A phenylalanine on a loop was the most distinctive residue of this site on the lipid/polyisoprenoid-binding YceI-like domain-containing protein from Balneolaceae. The site also included a second loop bearing a valine and a histidine, and a helix that began with two glycines amid basic side chains. The binder was a helical miniprotein of 90 residues. All structures and binding effects described here were computed, not measured.

Target sequence: MYKSISALILTLLLSTAVFSQTYTIVPDESEIIVWGTSNVHDWEAPAEEFSGSATIELADDSLVSITSLEFSVVAEEINSGKGGMDKRIDDALKVNKHKNITFVLTDITDVESSTLTANGELSIAGVTKNVQMKVEYQLQADGTILFNGKQNIDMTEFNIDPPTAVFGTIKAGEKVDVEFNAKFAQ

Starting binder sequence: SDEEELEELLDELKNGEENEETMKKVLRAMFKNVKKVKDDKEFMKKISDFADQMMELEDEGAPLKEKMRVFKKAVPKMIKELAKKIKELQ

In silico complex, binder last:
Amino acid sequence: MYKSISALILTLLLSTAVFSQTYTIVPDESEIIVWGTSNVHDWEAPAEEFSGSATIELADDSLVSITSLEFSVVAEEINSGKGGMDKRIDDALKVNKHKNITFVLTDITDVESSTLTANGELSIAGVTKNVQMKVEYQLQADGTILFNGKQNIDMTEFNIDPPTAVFGTIKAGEKVDVEFNAKFAQ
Amino acid sequence: SDEEELEELLDELKNGEENEETMKKVLRAMFKNVKKVKDDKEFMKKISDFADQMMELEDEGAPLKEKMRVFKKAVPKMIKELAKKIKELQ
């Protein structure tokens, strides 16, 4: 009896509470931007509609783990602000058949004080690929968490042909960079 | 040379038939040379705006006459400016 009580008391004195909490992205304080190239000029296309949620484990104001994370972008709402380009983006992403671009986390590794490595399944235009990305994160005093990163995507790996226009005289580059600056709140 | 190619395009625009094949040939050659001056932000904006306008016309199904009008308004000046900038780099 006394050994069990002593072990319990020691555990209580040394215990670090690990809290698993659900977070959702705050769209108005977040941005997702596709940065691309072409034979004519570089272009950018912000995602105007997206959502995401995560279950994050914290201890002593430190990020311990992310046990789940799902992120979704409405493909048709990735817009450069130029009607001709936006139509071609929609066609390339096959938005009529594949309405959402999704990322589903599988695990994290190399968790450091301000960075982590995220592994997950990225689905674009009906093709799913495992991707690994280095992510910066910052725990905020108000309890929110910022995630920042940039992921290079080769569209041809997702069976997406780079768009062409004006008799094939204009051709988009095969690779884009997806920049994310995401705020997650409870 | 690339400058000579662009000067030949200007002559072709003046003396050639106004048709889709001529427009395509000129656009292909012009866009091939644009990367040589990509650091000139003001010029690149002109190229970008023209390219976007042509894409919009293509999507609207605009008739060849309208595409040619936009082309003839912008392209000879852009080719002339492009040739000058390439020469200055040599």
């Amino acid at each position: 009896m006394y050994k069990s009580i002593s072990a319990l008391i020691l555990t209580l004195l040394l215990s670090t509470a690990v809290f698993s909490q659900t977070y959702t992205i705050v769209p108005d304080e977040s941005e997702i931007i596709v940065w691309g190239t072409s034979n004519v000029h570089d272009w950018e296309a912000p995602a105007e509609e997206f959502s995401g949620s995560a279950t994050i484990e914290l201890a002593d104001d430190s990020l311990v783990s992310i046990t789940s994370l799902e992120f979704s972008v409405v493909a048709e709402e990735i817009n450069s602000g130029k009607g001709g380009m936006d139509k071609r983006i929609d066609d390339a992403l096959k938005v009529n058949k594949h309405k959402n671009i999704t990322f589903v986390l599988t695990d994290i590794t190399d968790v450091e004080s301000s960075t982590l490595t995220a592994n997950g399944e990225l689905s674009i235009a009906g093709v799913t690929k495992n991707v690994q990305m280095k992510v910066e994160y910052q725990l905020q005093a108000d309890g929110t968490i910022l995630f920042n990163g940039k992921q290079n995507i080769d569209m041809t790996e997702f069976n997406i042909d780079p768009p062409t226009a004006v008799f094939g005289t204009i051709k988009a580059g095969e690779k884009v960079d997806v920049e994310f600056n995401a705020k997650f709140a409870q | 040379s690339d400058e000579e190619e662009l000067e030949e395009l200007l002559d072709e625009l003046k003396n050639g038939e106004e048709n889709e094949e001529t427009m395509k040939k000129v656009l292909r050659a012009m866009f091939k040379n644009v990367k040589k001056v990509k650091d000139d932000k003001e010029f690149m904006k002109k190229i970008s705006d023209f390219a976007d306008q042509m894409m919009e016309l293509e999507d609207e199904g605009a008739p060849l006459k309208e595409k040619m009008r936009v082309f003839k308004k912008a392209v000879p000046k852009m080719i002339k400016e492009l040739a000058k900038k390439i020469k200055e780099l040599q």

At the start, the binder's second helix lay against target Phe167, Thr169, Ile170 and Val40, while its third helix reached target His41, Ala165, Val166 and the stretch from Lys82 to Arg88. Each variant was made from, and compared with, the best design so far, called the reference.

The first variant had lysine in place of Phe31, a second-helix residue that rested against target Val40, Thr169 and Ile170. With this substitution, the predicted affinity of the binder for the target fell sharply. The variant could not be placed reliably on the target, so its contacts were unknown. Most likely, a charged side chain was poorly tolerated in a largely nonpolar patch.

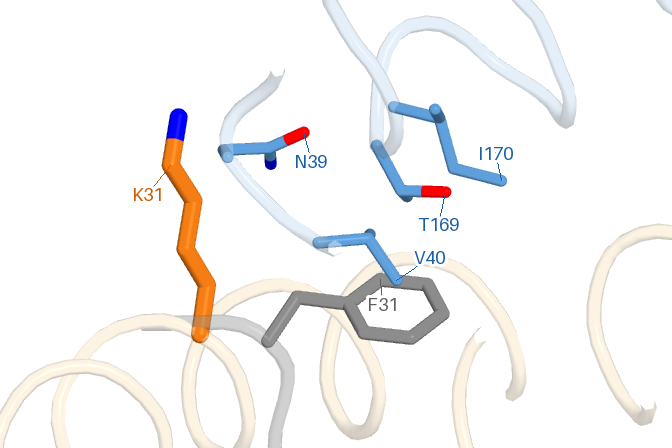
Lysine (orange) in place of binder Phe31 (gray), laid onto the earlier design's pose, with target Asn39, Val40, Thr169 and Ile170 in blue. Here and below, any dashes link polar atoms that lie close in one sampled model; the description keeps to bonds found in a majority of the models.

Next came leucine in place of Phe31, together with valine in place of Ile47, which only grazed target Val40 from the third helix. With these in place, the target was predicted to be engaged about as well as by the reference, which was retained. Leu31 kept target Val40 and Thr169 but lost Ile170, while Val47 settled against Val40. An aromatic ring thus seemed dispensable at position 31 if the side chain stayed hydrophobic, although the valine may have compensated.

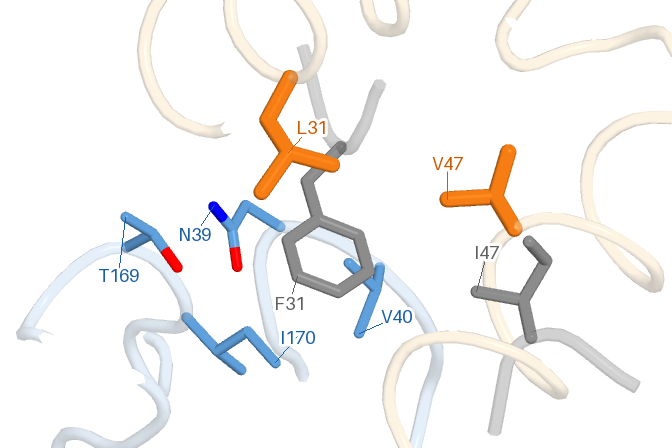
Leucine in place of binder Phe31 and valine in place of Ile47, with target Asn39, Val40, Thr169 and Ile170.

Valine in place of Leu27 was paired with histidine in place of Glu56. The leucine, on the second helix, touched target Thr169, and the glutamate, on the third, brushed target Gly84. Following these substitutions, the binder was expected to bind about as strongly as before, and neither was kept. Val27 still reached Thr169, and His56 made no lasting contact with the target, so the interface was little altered.

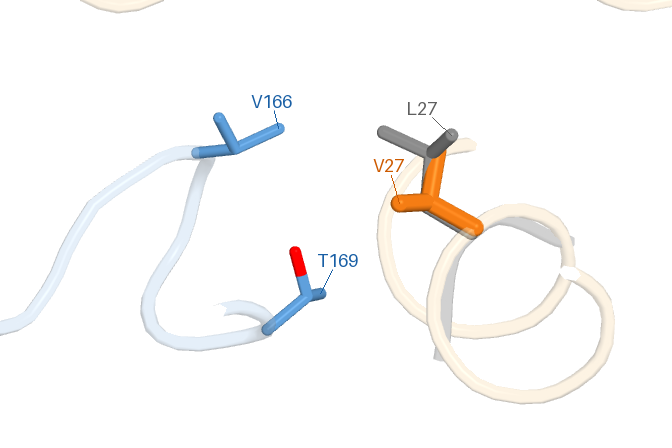
Valine in place of binder Leu27, with target Val166 and Thr169.

Another variant combined leucine in place of Glu3, on the first helix and off the interface, with phenylalanine in place of Lys67, which just reached target Phe167 from the fourth helix. When these were introduced, predicted binding improved, and the variant became the reference. Phe67 lay against Phe167, and binder Lys24 gained a contact with target Thr169. Better nonpolar cover for the target's ring was the likeliest explanation, though the two substitutions were not tested separately.

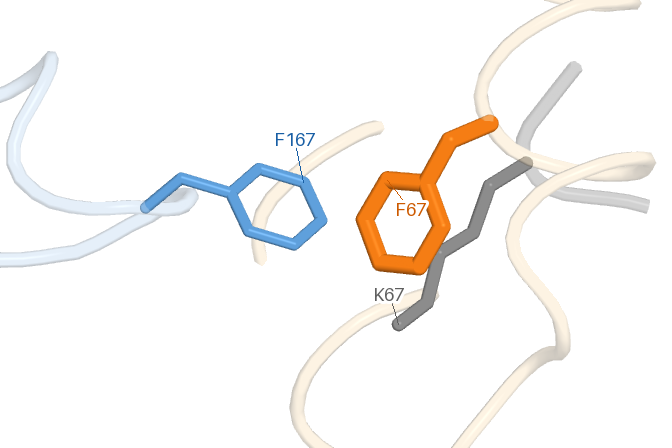
Phenylalanine in place of binder Lys67, with target Phe167.

Methionine was then tried in place of Phe67, the new neighbour of target Phe167. Carrying this substitution, the modelled complex appeared about as stable as the reference, so the phenylalanine stayed. Met67 also leaned on the target's ring, suggesting that a flexible hydrophobic side chain could serve here as well as an aromatic one.

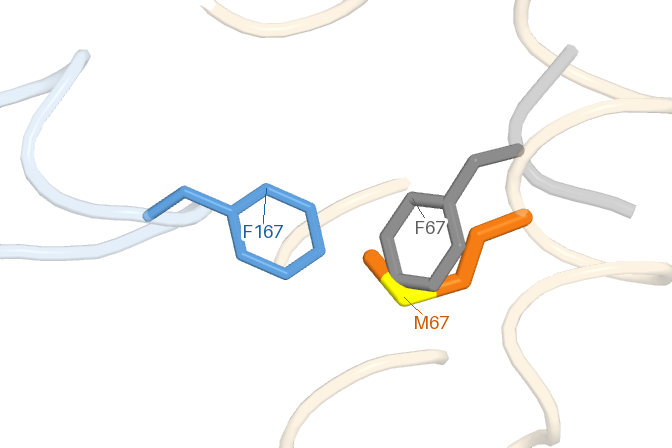
Methionine in place of binder Phe67, with target Phe167.

One turn along the fourth helix, leucine went in place of Phe71, which had no persistent contact with the target. With this substitution, the computed affinity rose, and the variant became the reference. Leu71 made no such contact either, but the third helix gained several. Binder Asp49 formed a salt bridge with target Lys82, binder Asp52 hydrogen-bonded to the backbone of target Met85, and binder Met55 met target Ile170. The smaller side chain may have let the helices settle differently, improving the fit indirectly.

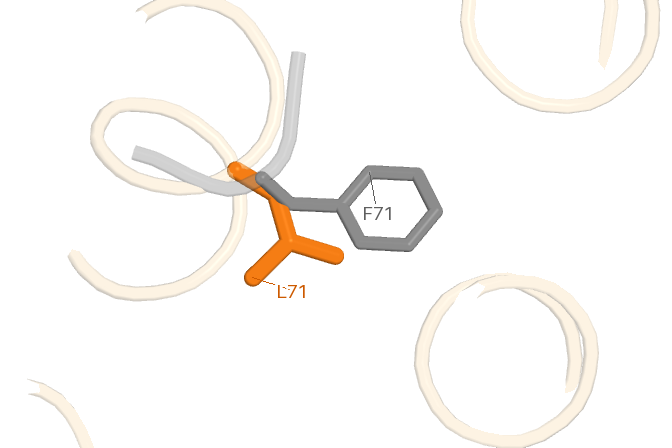
Leucine in place of binder Phe71, with no target residue near enough to be drawn.

Two third-helix substitutions followed: tyrosine in place of Met44, which touched target His41, and arginine in place of Asp59, which touched target Lys87 and formed a salt bridge with Arg88. With both in place, the target was predicted to be engaged less well than by the reference. Tyr44 kept His41 and added a hydrogen bond to the backbone of target Val40. Arg59 lay along target Gly83, Gly84 and Lys87, but the bridge to Arg88 was gone. Binder Asp52 displaced Asp49 as the partner of target Lys82 and lost its backbone hydrogen bonds to target Gly84 and Met85. Reversing a charge beside a basic helix was a plausible cause, but the tyrosine could have contributed.

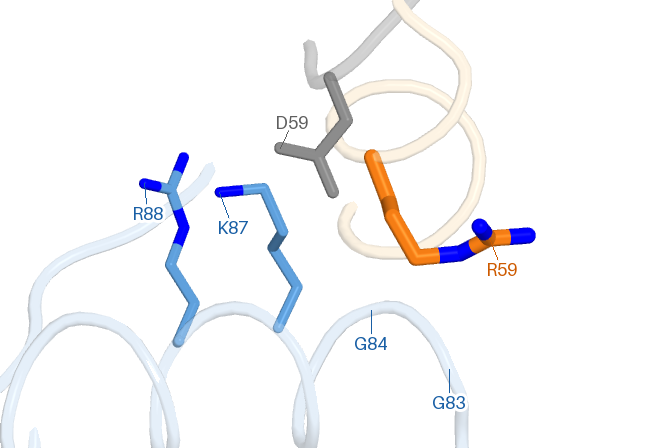
Arginine in place of binder Asp59, with target Gly83, Gly84, Lys87 and Arg88.

Methionine in place of Glu12, a first-helix residue outside the interface, came with leucine in place of Glu56, which skimmed target Gly83 and Gly84. Following these substitutions, the binder was predicted to bind more strongly, and both were carried forward into the reference. Met12 stayed off the target, whereas Leu56 rested on both glycines. Glycine leaves the backbone accessible, so the leucine probably helped by covering that flat surface, although its effect was not isolated.

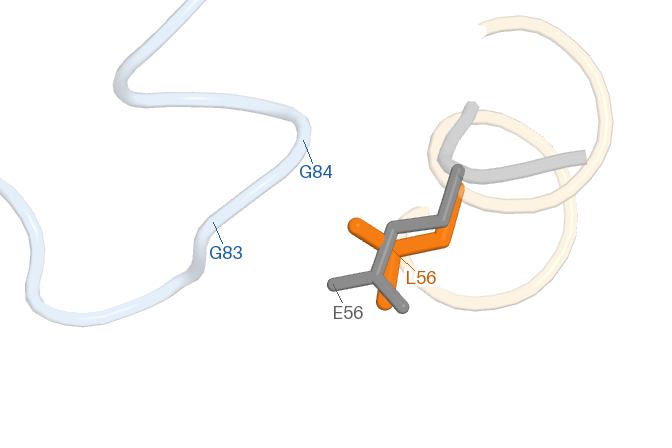
Leucine in place of binder Glu56, with target Gly83 and Gly84.

The next variant had valine in place of Arg28, which lightly touched target Phe167, Gly168 and Thr169 from the second helix, and leucine in place of Ser48, which sat against target His41 from the third. When these were introduced into the reference, predicted binding was greatly weakened. Val28 contacted Thr169 and Leu48 still met His41, but binder Lys45 now lay close to target Lys82. Repulsion between the lysines, crowding at position 48 or loss of the arginine might each have played a part; the contacts alone did not explain so large a drop.

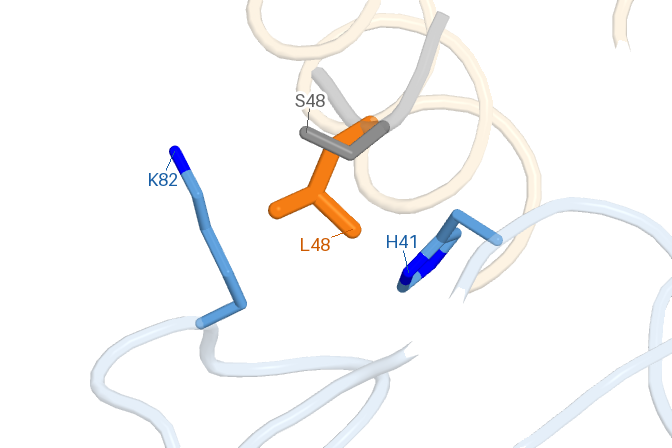
Leucine in place of binder Ser48, with target His41 and Lys82.

Leucine in place of Lys35, a second-helix neighbour of target Asn39, was combined with arginine in place of Asp52. The aspartate touched target Lys82 and Gly84 and hydrogen-bonded to the backbone of Gly83, Gly84 and Met85. Carrying these substitutions, the modelled complex appeared far less stable than the reference. Leu35 still met Asn39, but Arg52 kept only the contact with Lys82, and binder Asp49 lost its salt bridge to that lysine. A carboxylate suits the free backbone amides at the start of a helix, and arginine cannot accept their hydrogen bonds. Losing this cap was probably the larger part of the pair's cost.

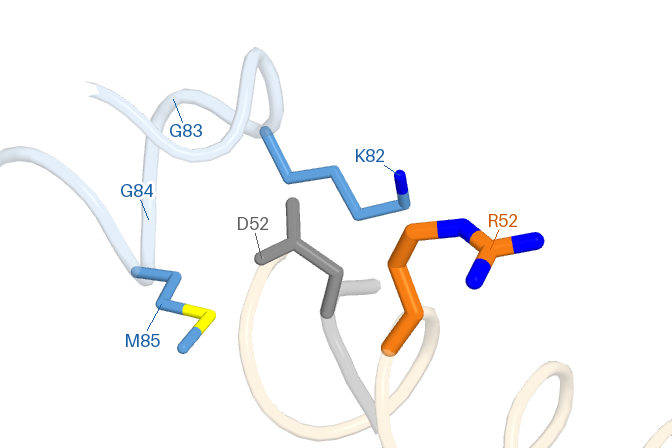
Arginine in place of binder Asp52, with target Lys82, Gly83, Gly84 and Met85.

Aspartate in place of Glu18, on a binder loop off the interface, accompanied lysine in place of Phe67, which lay against target Phe167. With these substitutions, the predicted affinity fell. Asp18 found no regular partner on the target, and Lys67 still touched Phe167. Although the loop change could not be ruled out, the result suggested that the target's ring was better served by a hydrophobic neighbour than by a charged one.

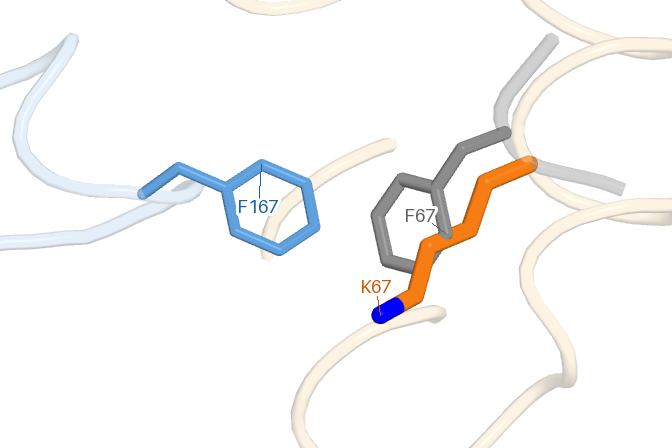
Lysine in place of binder Phe67, with target Phe167.

Histidine in place of Phe31 was tried with glutamate in place of Asp59, changing the residue against target Val40, Thr169 and Ile170 and the one beside target Lys87 and Arg88. With these in place, the target was expected to be engaged less well than by the reference. Glu59 preserved the aspartate's contacts, including the salt bridge. His31 kept Val40 and Thr169 and hydrogen-bonded to the latter's backbone, but lost Ile170. Leucine had also lost Ile170 without evident cost, so histidine's polarity seemed the likelier problem, with the longer acid a possible contributor.

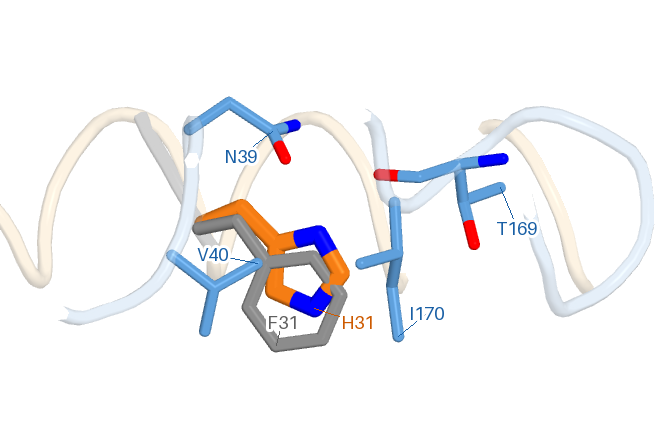
Histidine in place of binder Phe31, with target Asn39, Val40, Thr169 and Ile170.

Valine in place of Leu27, the residue lying against target Thr169, was then tested alone. Following this substitution, the binder was predicted to bind more weakly. Val27 still touched Thr169, so the contacts offered no explanation, though valine is shorter and less favourable in a helix. The same substitution had appeared neutral alongside histidine at position 56, so either that partner had masked a cost or the cost depended on the changes adopted since.

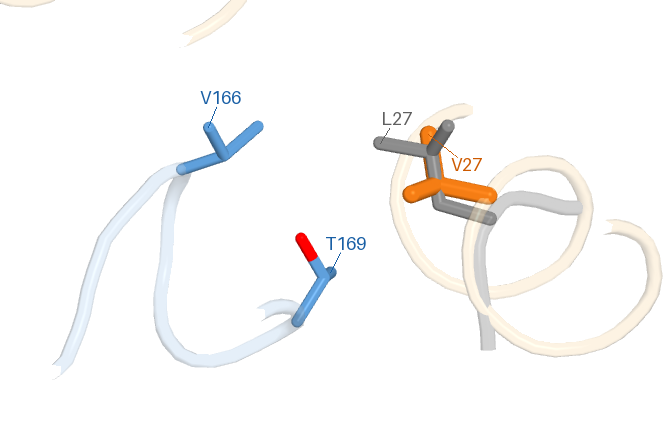
Valine in place of binder Leu27, with target Val166 and Thr169.

Tyrosine in place of Lys35 came with asparagine in place of Phe67; the old residues touched target Asn39 and Phe167, respectively. When these were introduced into the reference, computed binding was weakened. Neither new side chain held a contact with the target. Binder Met23 also lost target Phe167, and binder Lys24 lost target Thr169. A short polar residue at position 67 may have loosened the hold on that whole loop, although the loss at Asn39 could have mattered too.

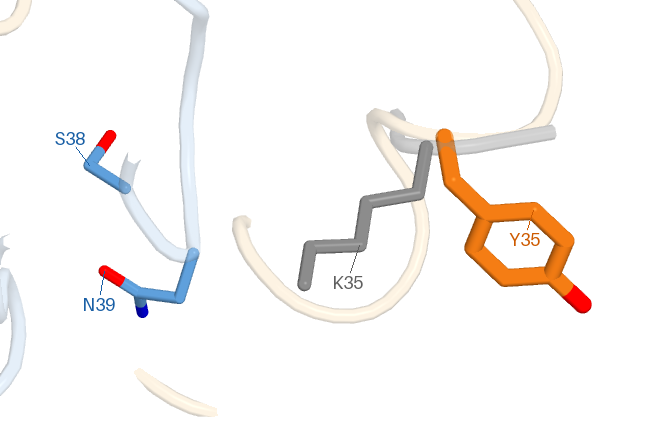
Tyrosine in place of binder Lys35, with target Ser38 and Asn39.

Threonine in place of Lys35, beside target Asn39, was paired with tyrosine in place of Ser48, beside target His41. Carrying these substitutions, the modelled complex appeared less stable than the reference. Thr35 scarcely reached Asn39, while Tyr48 touched target His41 and Lys82. As with leucine at position 48, binder Lys45 ended up near Lys82. This hinted that bulk at position 48 brought like charges together, though neither variant tested it alone.

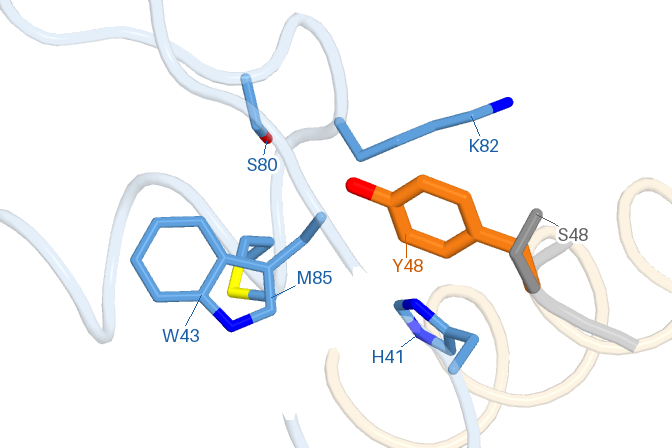
Tyrosine in place of binder Ser48, with target His41, Trp43, Ser80, Lys82 and Met85.

The best design overall carried leucine in place of Glu3, methionine in place of Glu12, leucine in place of Glu56, phenylalanine in place of Lys67 and leucine in place of Phe71. It was predicted to bind far better than the starting design, and its interface was modelled with confidence.

Final binder sequence: SDLEELEELLDMLKNGEENEETMKKVLRAMFKNVKKVKDDKEFMKKISDFADQMMLLEDEGAPLKEFMRVLKKAVPKMIKELAKKIKELQ

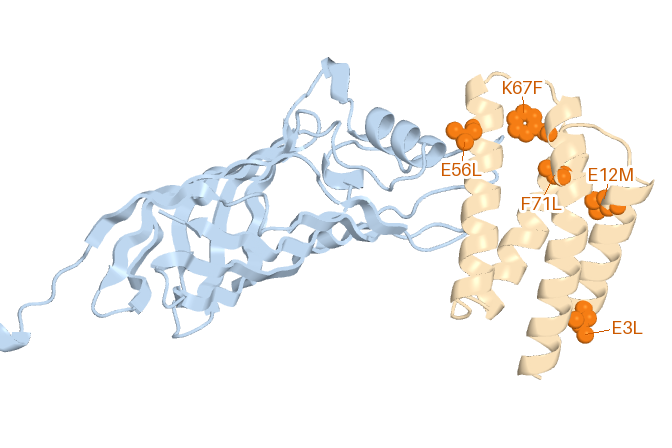
The whole final complex, with the target in pale blue, the binder in pale orange and the side chains that differ from the start as orange spheres.

Against the target's loops, the predictions favoured hydrophobic side chains: phenylalanine or methionine at binder position 67 for target Phe167, and phenylalanine, or possibly leucine, at position 31 for the patch around target Val40, Thr169 and Ile170. Leucine was preferred to valine at position 27, and to phenylalanine at position 71, away from direct contact. Along the target's basic helix, they favoured acids on the binder, with Asp52 capping the backbone and Asp49 and Asp59 pairing with target Lys82 and Arg88, together with leucine at position 56 over the target's glycines. The things to avoid, inferred mostly from paired substitutions, were charged or polar residues at binder positions 31 and 67, arginine at positions 52 and 59, and bulky replacements for the small serine at position 48.